Biochemist: The target is NH(3)-dependent NAD(+) synthetase from Candidatus Bathyarchaeota archaeon.

Target sequence: MRLKEDLLKLENPFETIECIEHFLRDYVKKTSVEGLVLGMSGGLDSSVAAALCSRAFRDPSKVLGLCMPEGETYNEKNIRDAERVADMFGLEFRIIDVTPMVQVFCKSLNIEKVSKVVQGNLKTRVRAVTLYWYSNSLNRLVVGTTDKSELMLG

Starting minibinder: MSALDRIIERYERHLGAPPEEMRRVRAESRRDLIDAMREKLGPAALEELFPGATDPAARESFS

A model of the two together, with the target as the first chain:
């Protein structure tokens, strides 16, 4: 019976979203950052993060959404979808093609025959570096799962 | 067709509308996307994105 009452607190996702909004607003206020930065892939997870970030500021353009396509996995629909979500919520939006950055790593390290898992890890870390560069240069906080990357450049 | 795809397609059909209509459509699209998020994500995914966000005690610390 007590466990069921605790589950009822979690049954209203709208109240949960309001909690997240207050947390973001208080965190921004406490840290005095100029805004937020997140990766936007055109999928639902990044769209959720974008929507929640937009509620943290009176001016949602203080949130920067970065779409970071890579040539092997390039998808025009995903880029367009990410842009539409950013427009829906009034975010600043940029497309940063990370293909040249990945290619420089591959050439510099003489990487020709590695597994797709290793290649994917490289791409994830290149995107993290790009994301944290904007975070540091703009005095904005990174939001989302990429802030838990193994290679973090704070 | 996913819920996100339907929401985006509807939004695209209204691009270029007068500012007052576009404001209404944007508000409706935001609401629909948030509703789709609740249905698909659940509390575990929201907690992963924003640690502590699903904890009722954390709401009190926001005051």
């Amino acid at each position: 019976m007590r466990l069921k009452e605790d589950l009822l607190k979690l049954e209203n996702p709208f109240e949960t979203i309001e909690c997240i909004e207050h947390f973001l607003r208080d965190y921004v206020k406490k840290t005095s950052v100029e805004g937020l930065v997140l990766g936007m892939s055109g999928g639902l997870d990044s769209s959720v993060a974008a929507a929640l970030c937009s509620r943290a500021f009176r001016d949602p353009s203080k949130v920067l959404g970065l779409c970071m396509p890579e040539g092997e996995t390039y998808n025009e629909k995903n880029i367009r979808d990410a842009e539409r979500v950013a427009d829906m919520f009034g975010l600043e939006f940029r497309i940063i093609d990370v293909t040249p950055m990945v290619q420089v790593f591959c050439k510099s390290l003489n990487i020709e025959k590695v597994s797709k898992v290793v290649q994917g890890n490289l791409k994830t870390r290149v995107r993290a570096v790009t994301l944290y560069w904007y975070s540091n240069s703009l005095n904005r906080l990174v939001v989302g799962t990429t802030d838990k990357s193994e290679l973090m450049l704070g | 067709m996913s819920a996100l795809d339907r929401i985006i397609e509807r939004y695209e059909r209204h691009l270029g509308a007068p500012p007052e209509e576009m404001r209404r459509v944007r508000a409706e699209s935001r609401r629909d996307l948030i509703d789709a998020m609740r249905e698909k994500l659940g509390p575990a995914a929201l907690e992963e994105l924003f640690p502590g966000a699903t904890d009722p005690a954390a709401r009190e610390s926001f005051s």

Structural biologist: All structures and binding outcomes here are computed predictions rather than measurements.

Biochemist: Does the binder mutant L4T/I34W/P56D enhance binding?

Structural biologist: No, predicted binding falls sharply. In the parent sequence, L4 rests against target G43, I34 grazes target I17 and R55, and P56 has no consistent partner. The mutant cannot be placed reliably, so the cause is unclear.

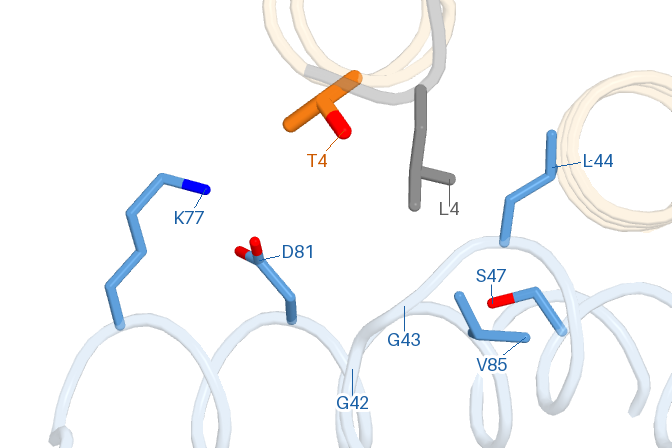
L4T overlaid on the parent pose near target G43 and L44, with the old side chain gray, the new one orange and target residues blue. Here and below, any dashes link polar atoms that lie close in one sampled model; the description keeps to bonds found in a majority of the models.

Biochemist: Predict the consequence of T54S for target engagement.

Structural biologist: Probably no change. The binder shifts and this loop position gains a contact with target L7, but binder E12 also approaches the like-charged target D81.

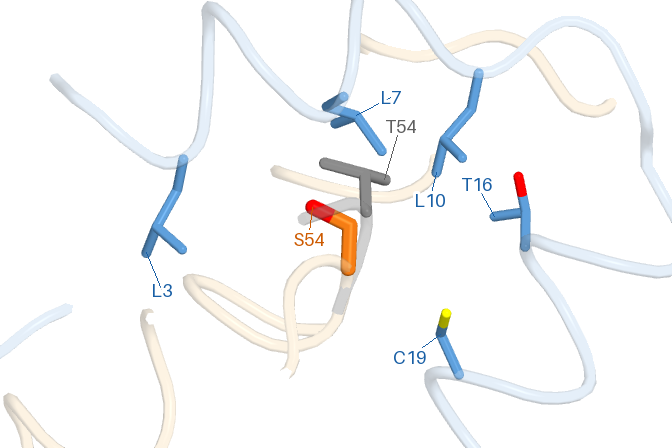
T54S with target L7, T16 and C19.

Biochemist: How does R38L/L41M/E48D fare against the parent sequence?

Structural biologist: It fares far better in the prediction and becomes the parent sequence. In helix 2, L38 keeps target P13 but loses F14, while binder positions 41 and 48 remain marginal contacts. The binder resettles, and its R30 gains a salt bridge to target E21, though near target R55, as its R26 loses one to target D87. The new fit may explain the gain, but no single mutation can be credited.

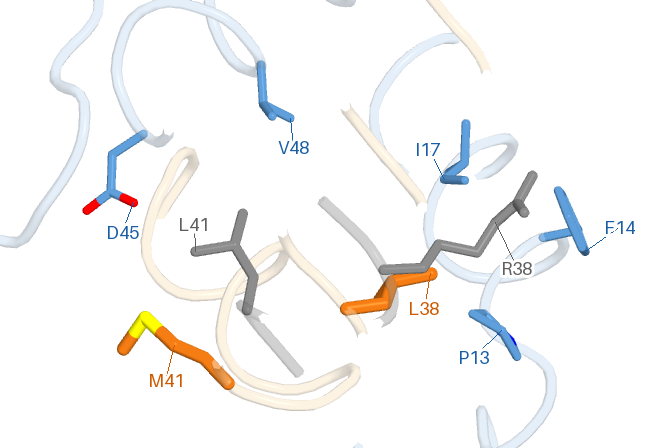
R38L and L41M with target P13, F14, D45 and V48.

Biochemist: Does E47D enhance binding?

Structural biologist: No, predicted binding is unaltered. The shorter acid in helix 3 loses touch with target L7, a contact that seems dispensable.

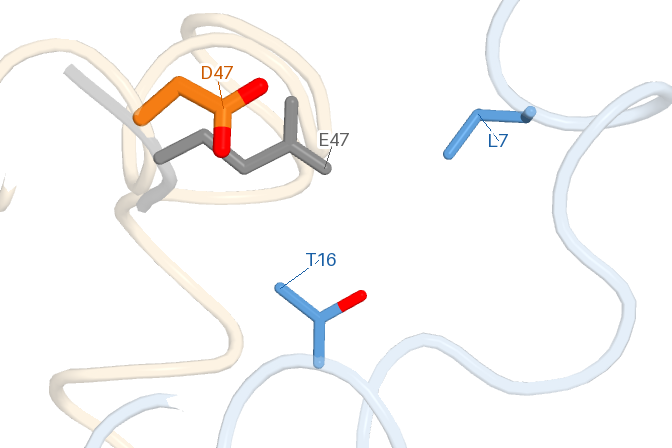
E47D with target L7 and T16.

Biochemist: What does I8T/Y11H/E47D do to engagement?

Structural biologist: Probably weakens it. In helix 1, position 8 turns polar and trades target D81 for M88, while position 11 loses its packing and hydrogen bond with target D87. Since E47D alone is neutral, these two are the likelier causes.

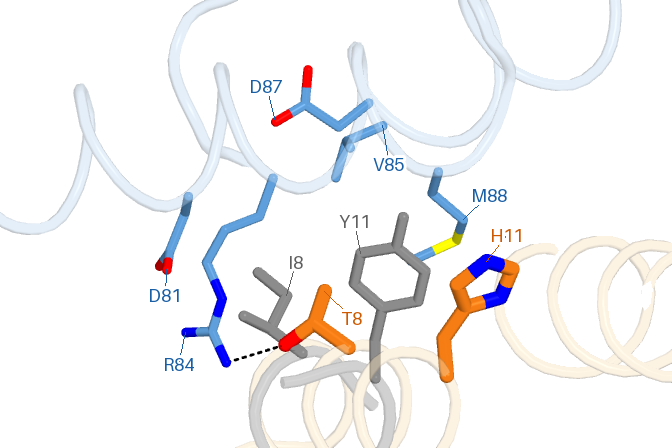
I8T and Y11H with target D81, R84, D87 and M88.

Biochemist: How does L49M compare with the parent sequence?

Structural biologist: It is expected to fare about equally. Methionine is similarly hydrophobic and, like leucine, reaches from helix 3 to target D45, V48 and A49.

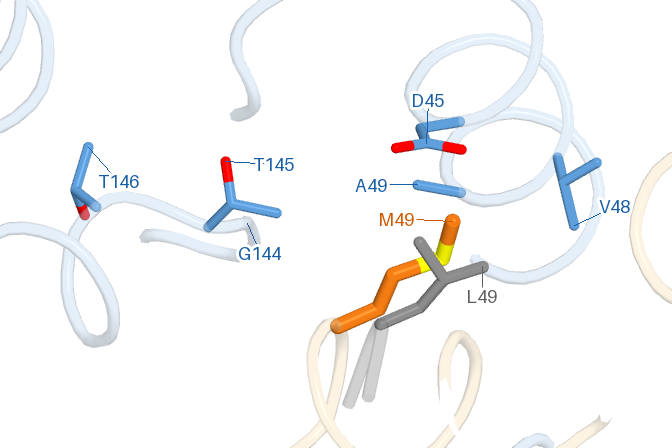
L49M with target D45, V48 and A49.

Biochemist: Does Y11F/L49M/F62L improve binding?

Structural biologist: No, modelled binding is about the same. Binder F11 still lies against target D87 and M88, suggesting that tyrosine's hydrogen bond is expendable. Binder M49 retains only target D45, and binder L62 only target Y27.

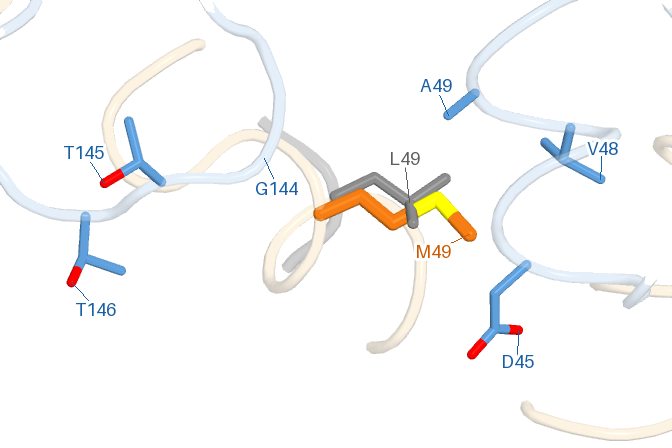
L49M with target D45, V48, A49 and T145.

Biochemist: Predict the effect of L46I/L49F/F50Y on engagement.

Structural biologist: Probably weaker engagement. The parent's loop residue F50 sits in a largely hydrophobic pocket of target I20, L24, A49, L52, C53 and V143. Tyrosine leaves it as the binder moves, perhaps because its hydroxyl is costly to bury. Binder positions 46 and 49 also change partners and may share the blame.

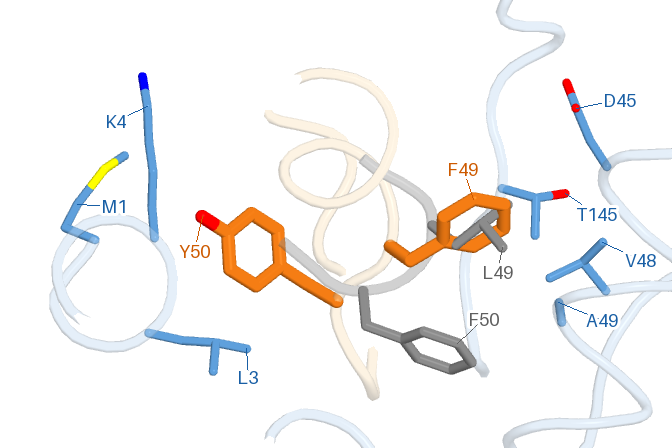
L49F and F50Y with target K4, A49 and T145.

Biochemist: How does M41K fare?

Structural biologist: It is predicted to fare better, and joins the parent sequence. Methionine only brushes target D45, whereas lysine lies against it and forms a salt bridge. Giving that acid a positive partner plausibly explains the gain.

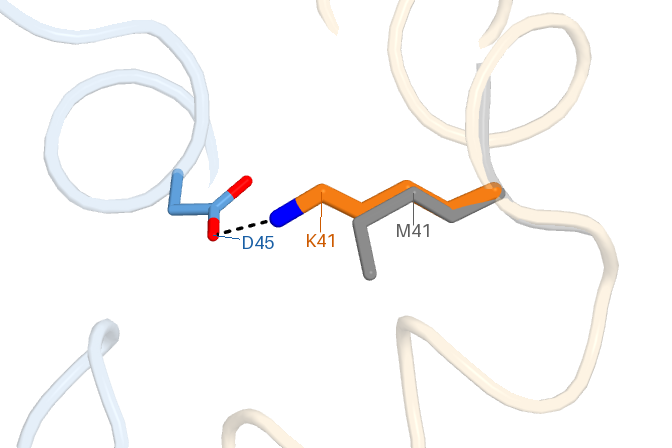
M41K with target D45.

Biochemist: Does D5E strengthen binding?

Structural biologist: No, computed binding is unaltered. Despite some binder movement and added packing, the longer acid in helix 1 keeps both the salt bridge to target K77 and the like-charged neighbour, target D81.

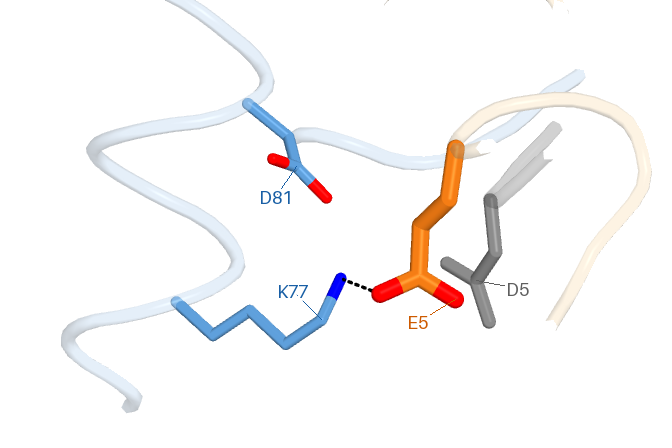
D5E with target K77 and D81.

Biochemist: What do you expect from T54S in this parent sequence?

Structural biologist: Probably no change in engagement. Both small hydroxyl side chains merely skim target C19, so the lost methyl group seems unimportant.

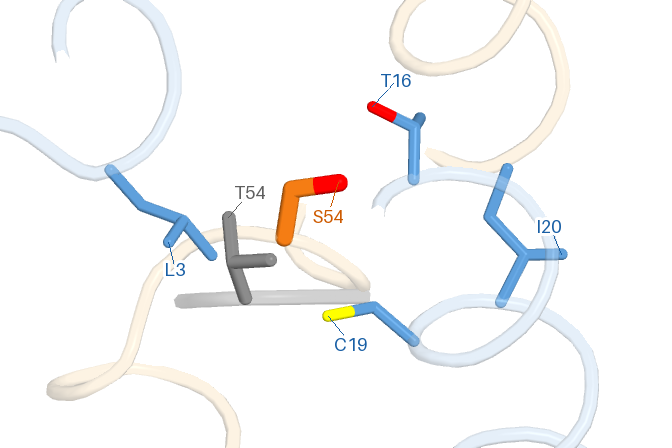
T54S with target T16, C19 and I20.

Biochemist: How does the E12D/L33F/L49D mutant compare?

Structural biologist: It fares far worse in the prediction. Binder D49 gives up leucine's contacts with target D45 and V48, plausibly because an acid suits neither an acidic nor a hydrophobic neighbour. The other mutations may contribute: binder D12 keeps the salt bridge to target R84 but not the packing, and the bulkier binder F33 adds target V85 and M88 in an altered pose.

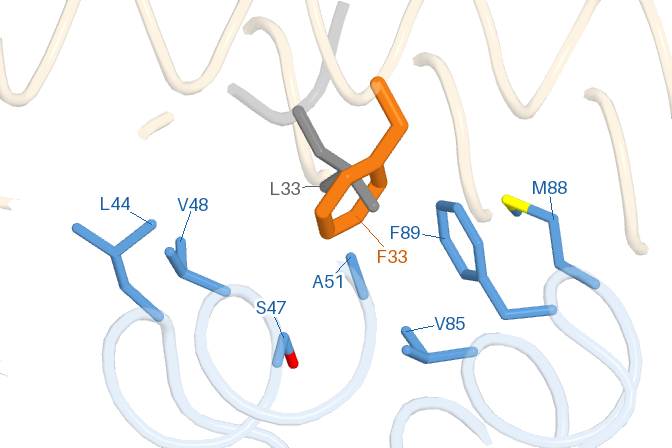
L33F with target S47, V85, M88 and F89.

Biochemist: Does L38I enhance binding?

Structural biologist: No, predicted binding holds steady. Either hydrophobic isomer rests against target P13.

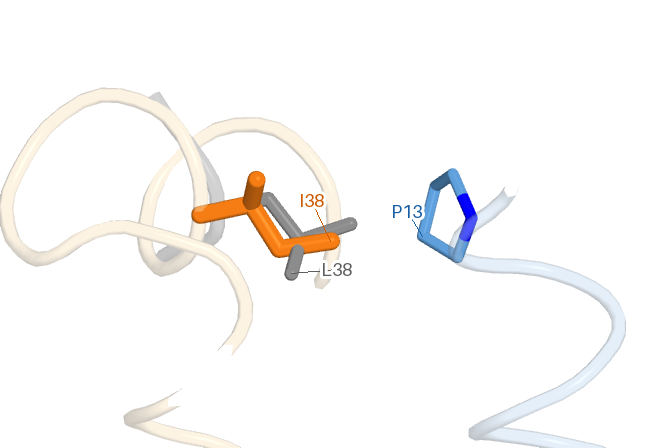
L38I with target P13.

Biochemist: Predict the consequence of R30K/L38V/L46V.

Structural biologist: Probably no change in engagement. Binder K30 preserves the positive charge and the salt bridge to target E21. As the binder adjusts, its smaller V38 loses target P13 and its V46 swaps target T16 and I17 for I20, with no evident net cost.

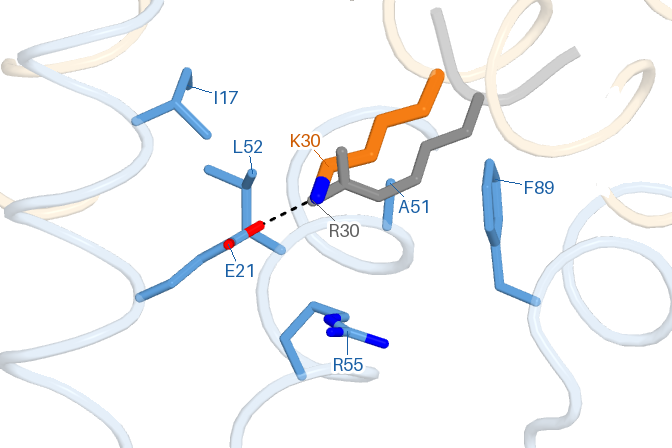
R30K with target E21, A51, R55 and F89.

Biochemist: How does I8V/Y11N/A36L fare against the parent sequence?

Structural biologist: It is predicted to fare worse. Binder N11 keeps target M88 but loses R84 and D87, and binder V8 exchanges target D81 and V85 for M88. Position 36 meets target L44 either way, so I suspect the smaller helix 1 side chains, though neither is isolated.

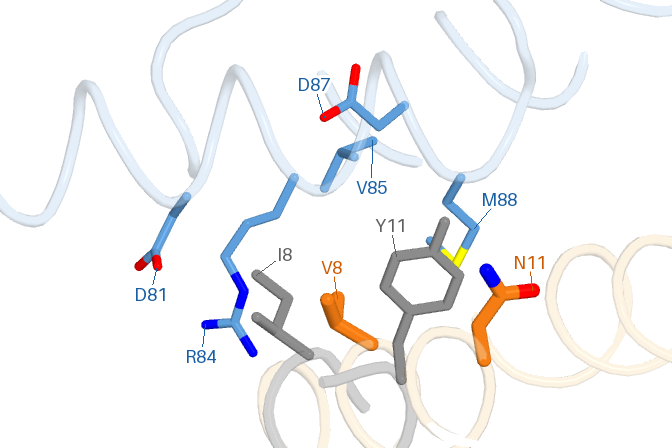
I8V and Y11N with target D81, R84, V85, D87 and M88.

Biochemist: Does E12L/F50N/S61T improve binding?

Structural biologist: No, it greatly reduces predicted binding. No reliable arrangement emerges, so I can only infer from the parent sequence. Leucine cannot replace binder E12's salt bridge to target R84, and small, polar asparagine seems ill suited to the pocket around binder F50. Binder S61 has no lasting contact to lose.

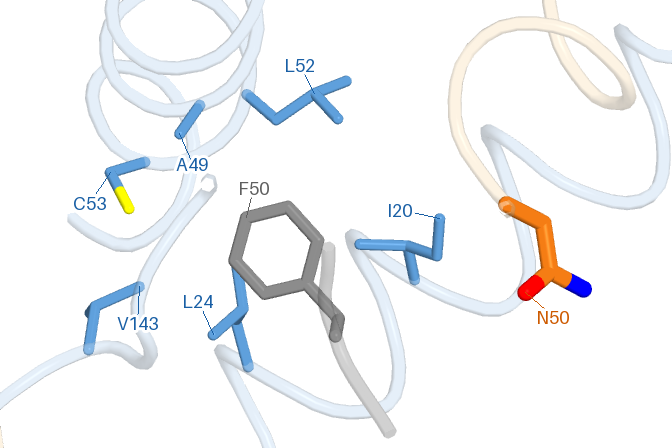
F50N overlaid on the parent pose among target I20, L24, L52 and V143.

Biochemist: What does Y11D/L15F/F62H do to engagement?

Structural biologist: Probably no change. Binder D11 retains only target M88, while positions 15 and 62 lose only faint contacts. Elsewhere, binder I7 and L33 gain packing as binder R26, S29 and A36 lose contacts. These changes do not clearly explain why losing the ring at 11 is tolerated.

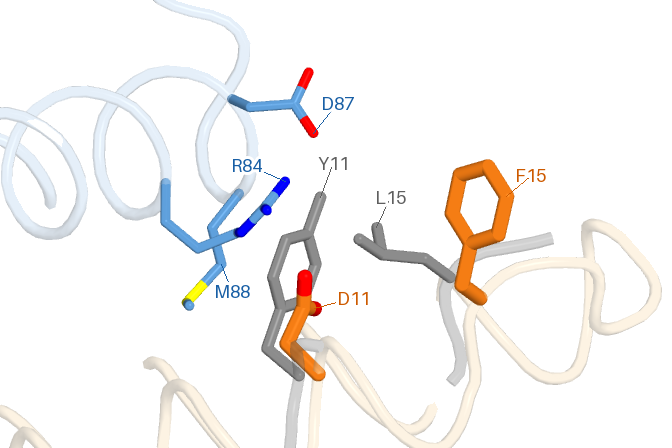
Y11D and L15F with target R84, D87 and M88.

Biochemist: How does Y11E fare?

Structural biologist: Worse, by the prediction. The binder moves, and its glutamate keeps target M88 but loses R84 and D87. Lost ring packing or repulsion from target D87 could matter, but the mutant containing Y11D holds level, so any such penalty seems to depend on context.

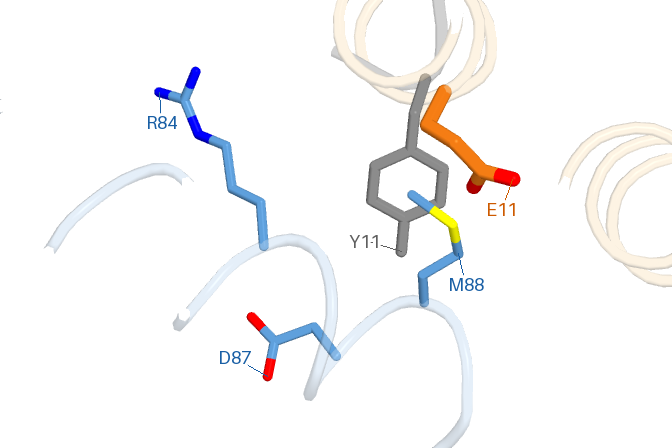
Y11E with target R84, D87 and M88.

Biochemist: Which design is best overall?

Structural biologist: The one carrying R38L, L41K and E48D, with position 41 reached by way of methionine. Its predicted binding is far better than the starting design's, and its interface is modelled with confidence.

Final sequence: MSALDRIIERYERHLGAPPEEMRRVRAESRRDLIDAMLEKKGPAALEDLFPGATDPAARESFS

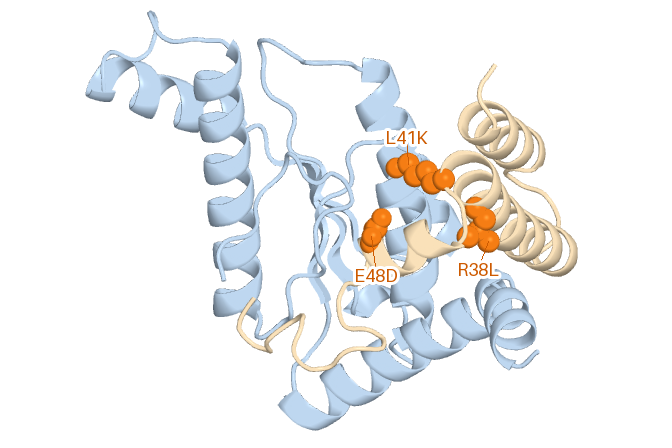
The final complex, with the target pale blue, the binder pale orange and the R38L, L41K and E48D side chains as orange spheres.

Biochemist: What does this target want from a binder?

Structural biologist: The predictions favor hydrophobic packing supported by complementary charges. That means phenylalanine at binder 50 in the pocket around target I20, L24 and L52, leucine or methionine at binder 49 beside target V48, and nonpolar side chains at binder 33 and 37 against target F89, L44 and V48. In helix 1, they favor isoleucine at 8 and tyrosine or phenylalanine at 11, facing the target helix from D81 to M88.

Among the charges, lysine at binder 41 opposite target D45 has the clearest support, since it improves predicted binding on its own. Arginine or lysine at binder 30 pairs with target E21, and acids at binder 5 and 12 pair with target K77 and R84.

The predictions argue against polar replacements at binder 50 and an acid at 49, though that evidence comes from combined mutations. Smaller polar residues at binder 11 usually accompany weaker predicted binding, with the Y11D combination the exception. Conservative swaps at binder 5, 38, 47 and 54 are tolerated but offer no expected gain.